Designing a nanobody against a YrhB domain-containing protein

The target is a YrhB domain-containing protein from Actinomycetes, or possibly one domain of it. The binding site combines a patch of strands, neighboring loops and exposed hydrophobic residues on helices. All structures and binding effects described here are computed predictions, not measurements.

Target sequence: MILRDAWHRAQEMLDSTIRVRHPVEIVICAVVEHETAWAFAYNTRPFLENADFLAGLVGNGPVVVPKNGDSPFLASSARPILEQLDQLDQLASEA

Starting nanobody: EVQLVESGGGLVQTGDSLRLSCAASGSIDSTADMAWFRQAPGKQRELVARVNSGGIAGYADFAKVRFTISRDTAKQTVYLQMSSLRPEDTAVYYCAVLDPFADYWGQGTQVTVSS

In silico complex, binder last:
Amino acid sequence: MILRDAWHRAQEMLDSTIRVRHPVEIVICAVVEHETAWAFAYNTRPFLENADFLAGLVGNGPVVVPKNGDSPFLASSARPILEQLDQLDQLASEA
Amino acid sequence: EVQLVESGGGLVQTGDSLRLSCAASGSIDSTADMAWFRQAPGKQRELVARVNSGGIAGYADFAKVRFTISRDTAKQTVYLQMSSLRPEDTAVYYCAVLDPFADYWGQGTQVTVSS
Repeated sequence: MILRDAWHRAQEMLDSTIRVRHPVEIVICAVVEHETAWAFAYNTRPFLENADFLAGLVGNGPVVVPKNGDSPFLASSARPILEQLDQLDQLASEA
Repeated sequence: EVQLVESGGGLVQTGDSLRLSCAASGSIDSTADMAWFRQAPGKQRELVARVNSGGIAGYADFAKVRFTISRDTAKQTVYLQMSSLRPEDTAVYYCAVLDPFADYWGQGTQVTVSS
């Protein structure tokens, strides 16, 4: 799965979850590639563009898009994203 | 892996000043923001102040006049200078490191302001 496809799937996930009833525009602001998935960070446009820290999201975990076509999901914000993805791959290989 | 240790809390009287410090151990993203939040009993945790890696700070309305956030990037440390403290500032104050993918929290330091 190439970045463009993963990006579209991440946007669909945001549209169905985070953006529902959110009063301020949510944008993807960073991406990281892992061996088996893409991960997308997001926040509000006023926070990202204007340093409006009161408008910024906190506790919002990134969108993970598996390269194998499995459904996107929200990861935890409490641990580094690459470590979470490594652990998921390890658990899958042990199953 | 990132650990945050707050210090500087305590019991003070109305009108006093206090300086909170928080040091991050481990490797934090160079673009991460650092922040202070607080939580009073029975209330939700609320932002006090946040500062980005470039030193740009933002404050909640209650903090704009009386509190100052600053950071020392080389020491991975954030400070909150609190002045003219009031009983309503009584709370547990939490340090946070906030990057695009993750947020890390300290255990909190108690600030109690007596009348």

Numbering runs sequentially along each chain, not by an antibody scheme. Substitutions are always in the binder, and each mutant is compared with its parent, the best design so far.

At the start, the binder's CDR3 sets F101 against the target's strands and D103 against its loops. R50 and N52 of CDR2 meet target F53, while the binder's F37, L98 and W105 gather around target V58.

The binder's A102 grazes target S77 and R79, and D103 hydrogen-bonds to target S77 and the G59 backbone. Does A102→S/D103→Y cost us any predicted binding? Yes, a great deal, and the mutant has no reliable pose. Tyrosine may be unable to replace aspartate's compact hydrogen bonding, though the serine could contribute too.

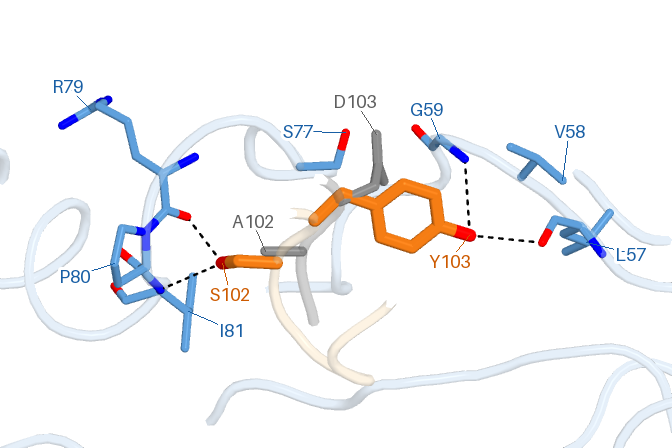
A102→S/D103→Y near target G59, S77 and R79, with old side chains gray, new ones orange and target residues blue. The close-ups each come from a single predicted structure, whose polar contacts are dashed; some don't hold up in repeat predictions, and the text doesn't count them.

The binder's F101 nestles among target A30, V31, V32, A39, F40, A41, P62 and I81. Does F101→A/D103→Y, which also replaces the aspartate bonded to target G59 and S77, weaken or strengthen binding? It is predicted to weaken it sharply, leaving the placement uncertain. Alanine would leave much of that hydrophobic pocket empty, but D103→Y alone might explain the loss.

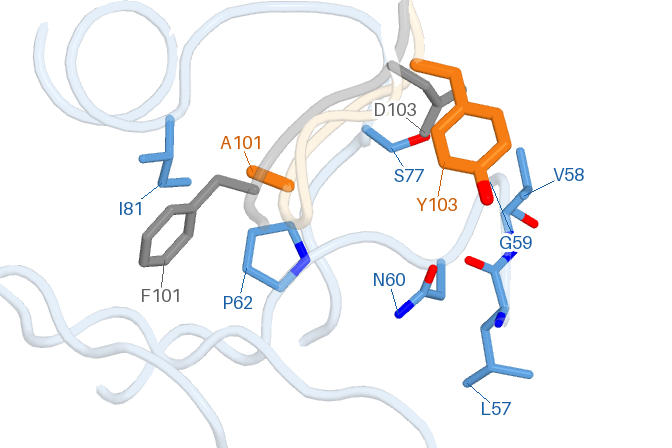
F101→A/D103→Y laid onto the parent's pose, near target G59, P62, S77 and I81.

S30 in the binder's CDR1 makes no lasting contact, unlike D103 with its bonds to target G59 and S77. Is S30→G/D103→S predicted to bind more strongly? No, it appears to bind more weakly. G30 stays clear of the target, and S103 keeps only the backbone-to-backbone bond with S77. Binder L47 gains contact with target L54, apparently too little to make up for the lost hydrogen bonds.

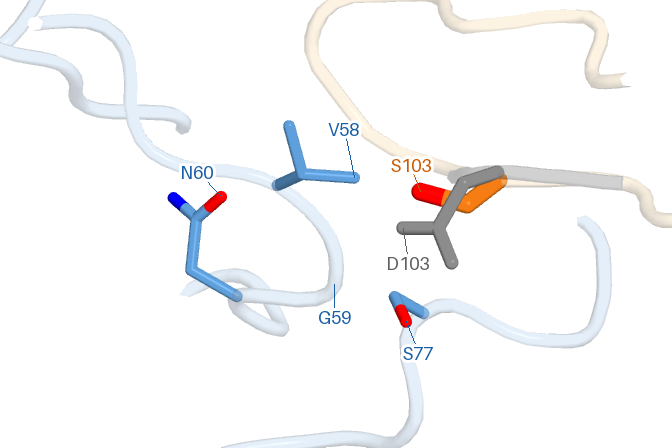
D103→S beside target V58, G59, N60 and S77.

The binder's N52 rests against target F53, and D103 holds target G59 and S77. Would you rate N52→R/D103→R as positive, negative or null for predicted affinity? Strongly negative, most likely, and no dependable pose emerges. Both arginines are much longer than the residues they replace, and the one at 103 reverses the charge, so either could disrupt the fit.

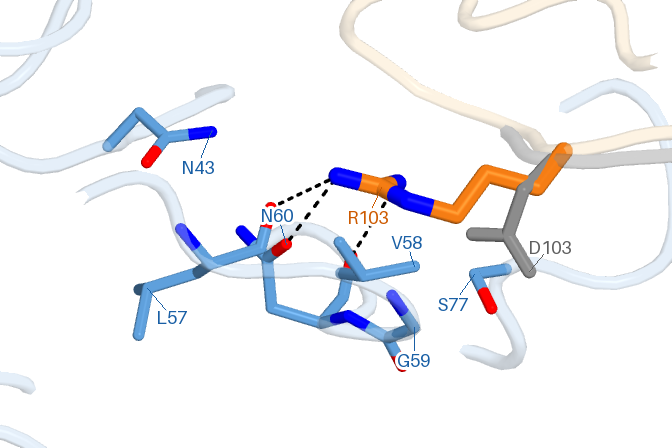
D103→R near target N43, V58, G59 and S77.

The binder's A57 only brushes target F53. Does A57→T/D103→S, again replacing the partner of target G59 and S77, cost us anything? Yes, predicted binding falls. T57 remains a marginal contact, and S103 once more keeps just the backbone bond to S77. Two mutants sharing D103→S have now declined with different, peripheral companions, which points to the aspartate side chain as useful.

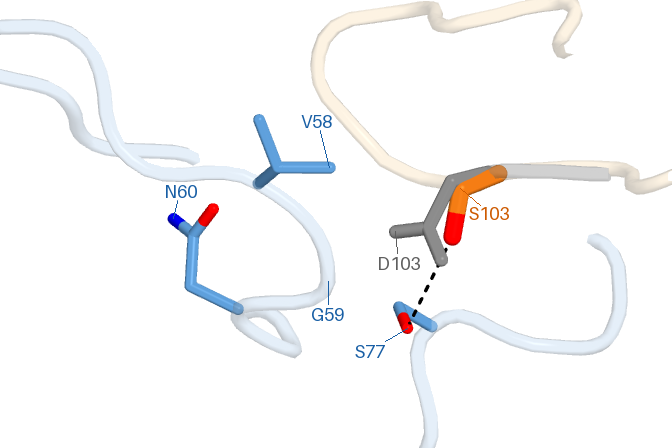
D103→S with target V58, G59, N60 and S77.

The binder's D33 lightly touches target F47 and F53, and G58 skims F53. Does D33→M/G58→W weaken or strengthen binding? It weakens it greatly in the prediction, with no settled pose. Hydrophobic side chains seem natural partners for exposed phenylalanines, but these may not have room, particularly tryptophan in place of glycine.

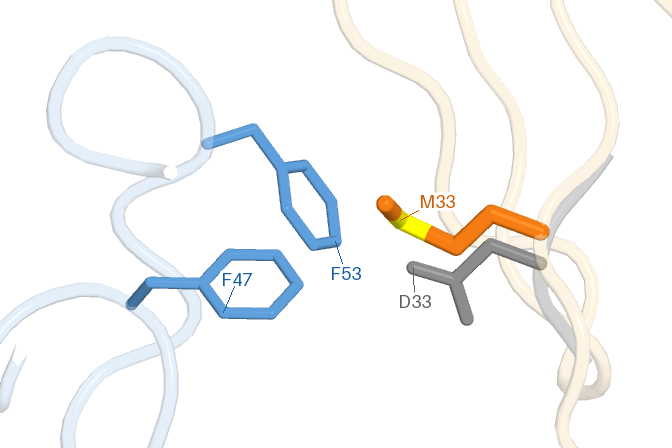
D33→M beside target F47 and F53.

The binder's R50 lies against target F47 and F53, while F101 fills the pocket on the strands. Is R50→M/F101→Y predicted to bind more strongly? No, it appears far weaker and cannot be placed with confidence. Tyrosine adds only a hydroxyl, but burying one without a hydrogen-bond partner is costly. That is a plausible cause, although methionine's share is unknown.

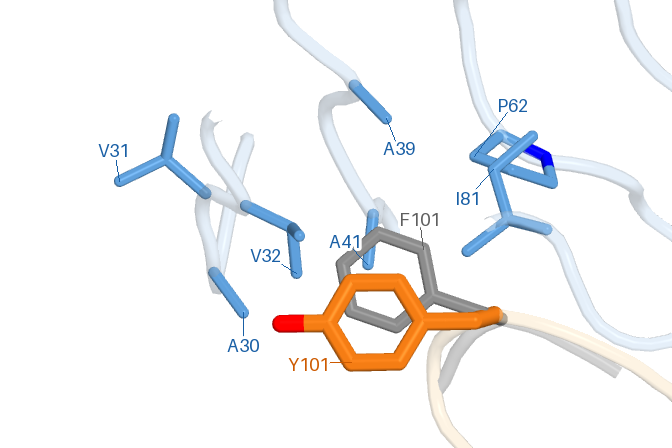
F101→Y among target A30, V32, A39, A41, P62 and I81.

The binder's P100 makes only glancing contact with target C29, A30 and A41, and R50 leans on target F47 and F53. How would you rate R50→G/P100→F for predicted affinity: positive, negative or null? Positive, most likely, and this mutant becomes the parent. F100 sits against target C29 and A30, while G50 hardly reaches F53.

The surrounding contacts shift too. Binder D33 now meets target F53, binder L47 meets target L54, and binder I56 meets target A51. Binder N52 leaves F53, and D103 loses one bond to S77 but keeps the backbone one. Removing arginine may let the target's F53 region settle closer while phenylalanine covers more strand surface, but the two effects cannot be separated.

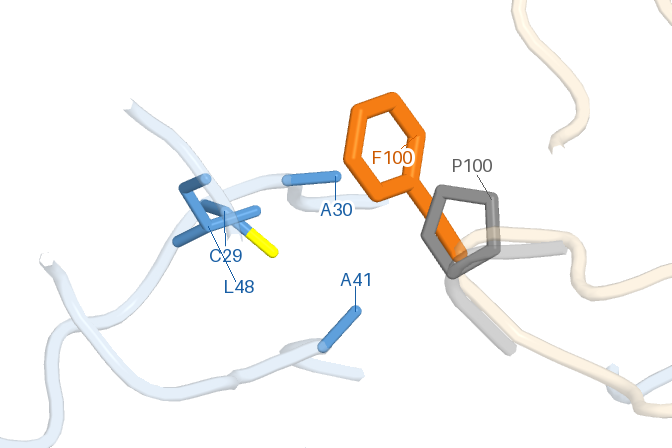
P100→F beside target C29, A30, A41 and L48.

In this parent, binder D33 presses against target F53, which binder V51 only grazes. Does D33→Y/V51→Y cost us predicted binding? Yes, heavily, and the pose becomes uncertain. A tyrosine at 33 may crowd F53. Position 51 usually faces into a nanobody's core, so a large ring there could also distort CDR2.

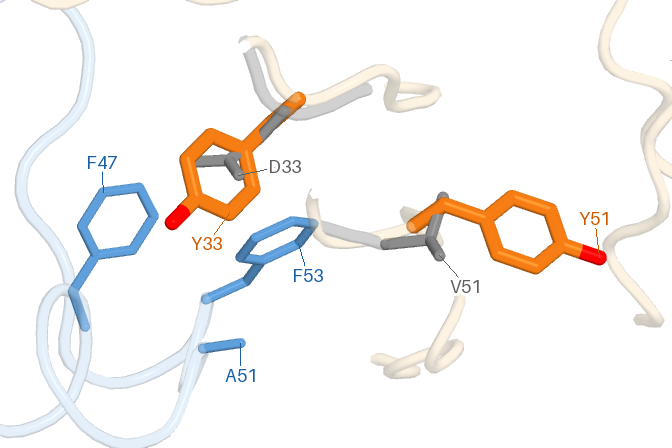
D33→Y/V51→Y near target F47, A51 and F53.

Binder G58 sits at the fringe of target A51 and F53, and D33 contacts F53 directly. Does D33→N/G58→P weaken or strengthen binding? The prediction is a large weakening. Yet both N33 and P58 lie against F53, so the contacts do not explain it. Proline may strain a backbone that suits glycine, or the aspartate's charge may matter.

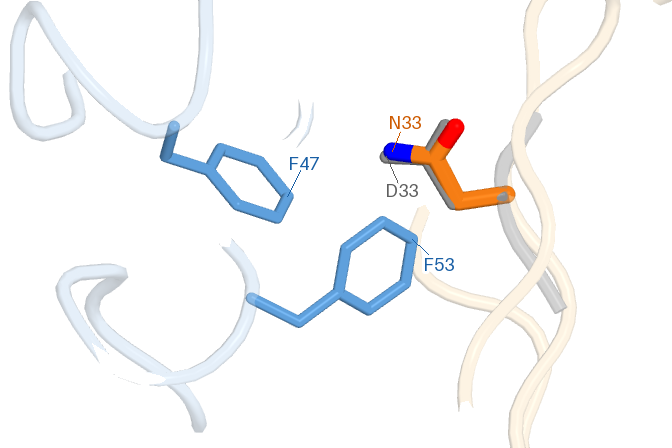
D33→N beside target F47 and F53.

Binder F101 still occupies the hydrophobic pocket, and D103 bonds to the backbones of target G59 and S77. Is F101→Q/D103→N predicted to bind more strongly? No, it appears much weaker, with no trustworthy pose. Glutamine brings a polar amide into nonpolar surroundings, and asparagine keeps aspartate's shape without its charge. Either could loosen CDR3's hold.

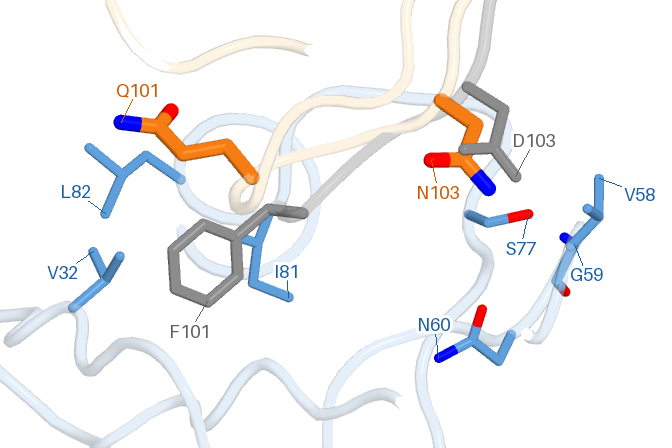
F101→Q/D103→N near target V32, G59, S77 and I81.

Binder T31 has no persistent contact, and F100 covers target C29 and A30. Is T31→N/F100→K positive, negative or null for predicted affinity? Positive, most likely, so both substitutions pass into the new parent. N31 stays off the target, and K100 touches the same C29 and A30. An aromatic ring is evidently unnecessary here: lysine's hydrocarbon stem may supply the contact while its charged tip stays in water. The unchanged contacts do not show which substitution brings the gain.

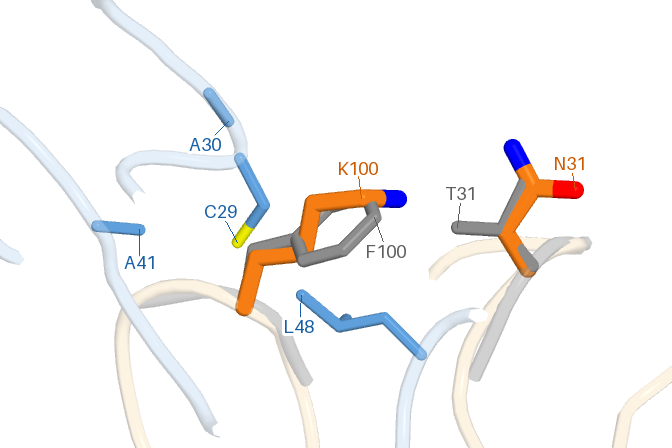
T31→N/F100→K, with target C29, A30, A41 and L48.

Does F101→Y/D103→I, replacing the binder's ring in the pocket and its link to target G59 and S77, cost us anything? Yes, predicted binding drops steeply and no clear pose remains. Isoleucine's side chain cannot hydrogen-bond, and tyrosine again brings a hydroxyl to a hydrophobic site, so both are suspect.

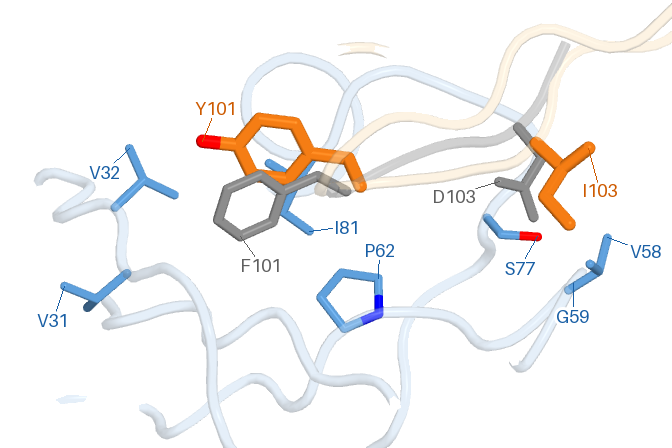
F101→Y/D103→I laid onto the parent's pose, near target V32, G59, P62, S77 and I81.

Binder G50 is barely within reach of target F53, whereas F101 is enclosed by the pocket. Does G50→S/F101→Y weaken or strengthen binding? It is computed to weaken it severely, and the binder's position is again unresolved. Every mutant carrying F101→Y has fared this way despite different companions, which suggests the pocket tolerates the hydroxyl poorly, though the substitution never appears alone.

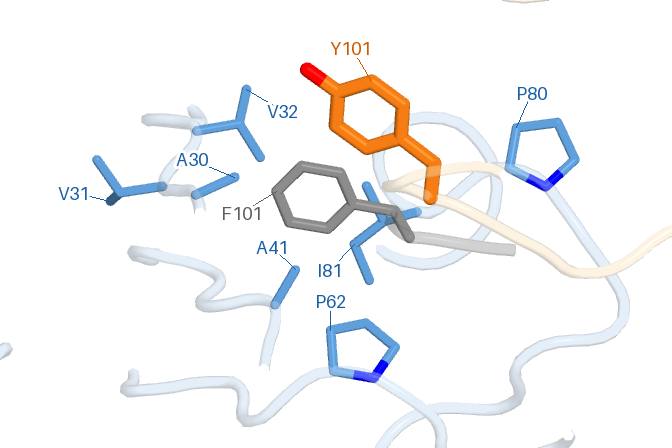
F101→Y laid onto the parent's pose, among target A30, V32, A41, P62 and I81.

Binder K100 lies along target C29 and A30, and G50 just skirts target F53. Is G50→R/K100→A predicted to bind more strongly? No, it appears to bind more weakly. R50 regains target F47 and F53, and D103 recovers its extra bond to target S77. However, binder D33 loses F53, binder I56 loses target A51, and A100 only brushes target A30 and A41. This largely reverses the earlier rearrangement, suggesting that room at 50, reach at 100, or both are worth more than the recovered contacts.

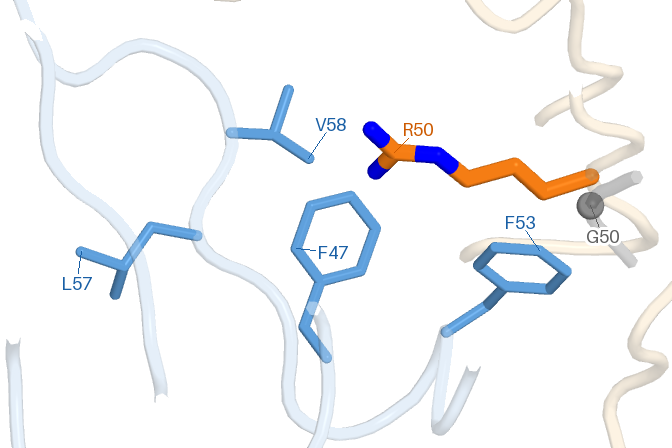
G50→R near target F47, F53, L57 and V58.

Both binder glycines, G50 and G58, border target F53, and G58 also edges target A51. Would you rate G50→A/G58→E as positive, negative or null for predicted affinity? Strongly negative, most likely. A50 meets F53, and E58 contacts target D52, F53 and L54 and hydrogen-bonds to the F53 backbone. But E58 also puts a negative charge close to D52, and that repulsion may outweigh the added contacts. Since tryptophan and proline at 58 also accompanied large losses, the position may simply need glycine's small size or flexibility.

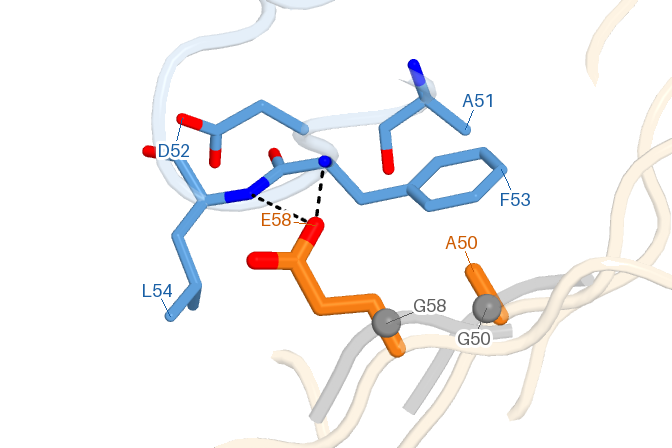
G50→A/G58→E beside target A51, D52, F53 and L54.

The best design overall is the T31→N/F100→K mutant, which differs from the start by T31→N/R50→G/P100→K. It is predicted to bind better than the starting nanobody, with a confidently modelled interface.

Final nanobody: EVQLVESGGGLVQTGDSLRLSCAASGSIDSNADMAWFRQAPGKQRELVAGVNSGGIAGYADFAKVRFTISRDTAKQTVYLQMSSLRPEDTAVYYCAVLDKFADYWGQGTQVTVSS

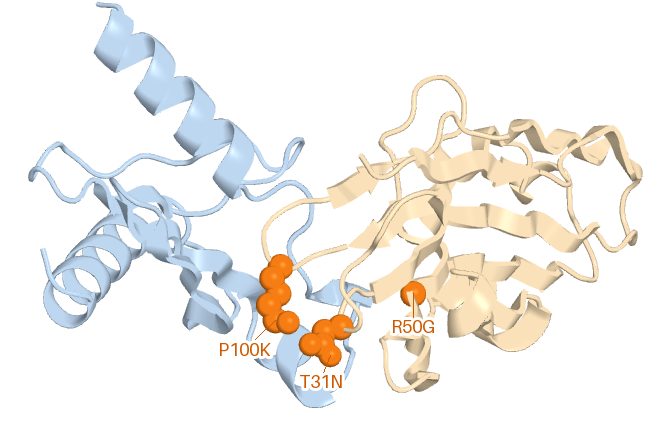
The final complex, with the target pale blue, the binder pale orange and side chains that differ from the start as orange spheres.

What does this target want from a binder? The predictions favor phenylalanine at binder position 101, in the pocket lined by target A30, V32, A41, P62 and I81, and aspartate at 103, holding the backbones of target G59 and S77. At 100 they favor a side chain large enough to reach target C29 and A30, with lysine in the best design. The binder's hydrophobic F37, L98 and W105 surround target V58, though they were never varied.

Around target F53, the predictions favor leaving room: glycine at binder positions 50 and 58, with D33 against F53, L47 against F53 and L54, and I56 against target A51. They argue against a polar or tiny residue at 101, replacing D103, bulk at 33, 51 or 58, and a negative charge near target D52. Because the substitutions all came in pairs, these preferences are inferences, firmest where different mutants agree.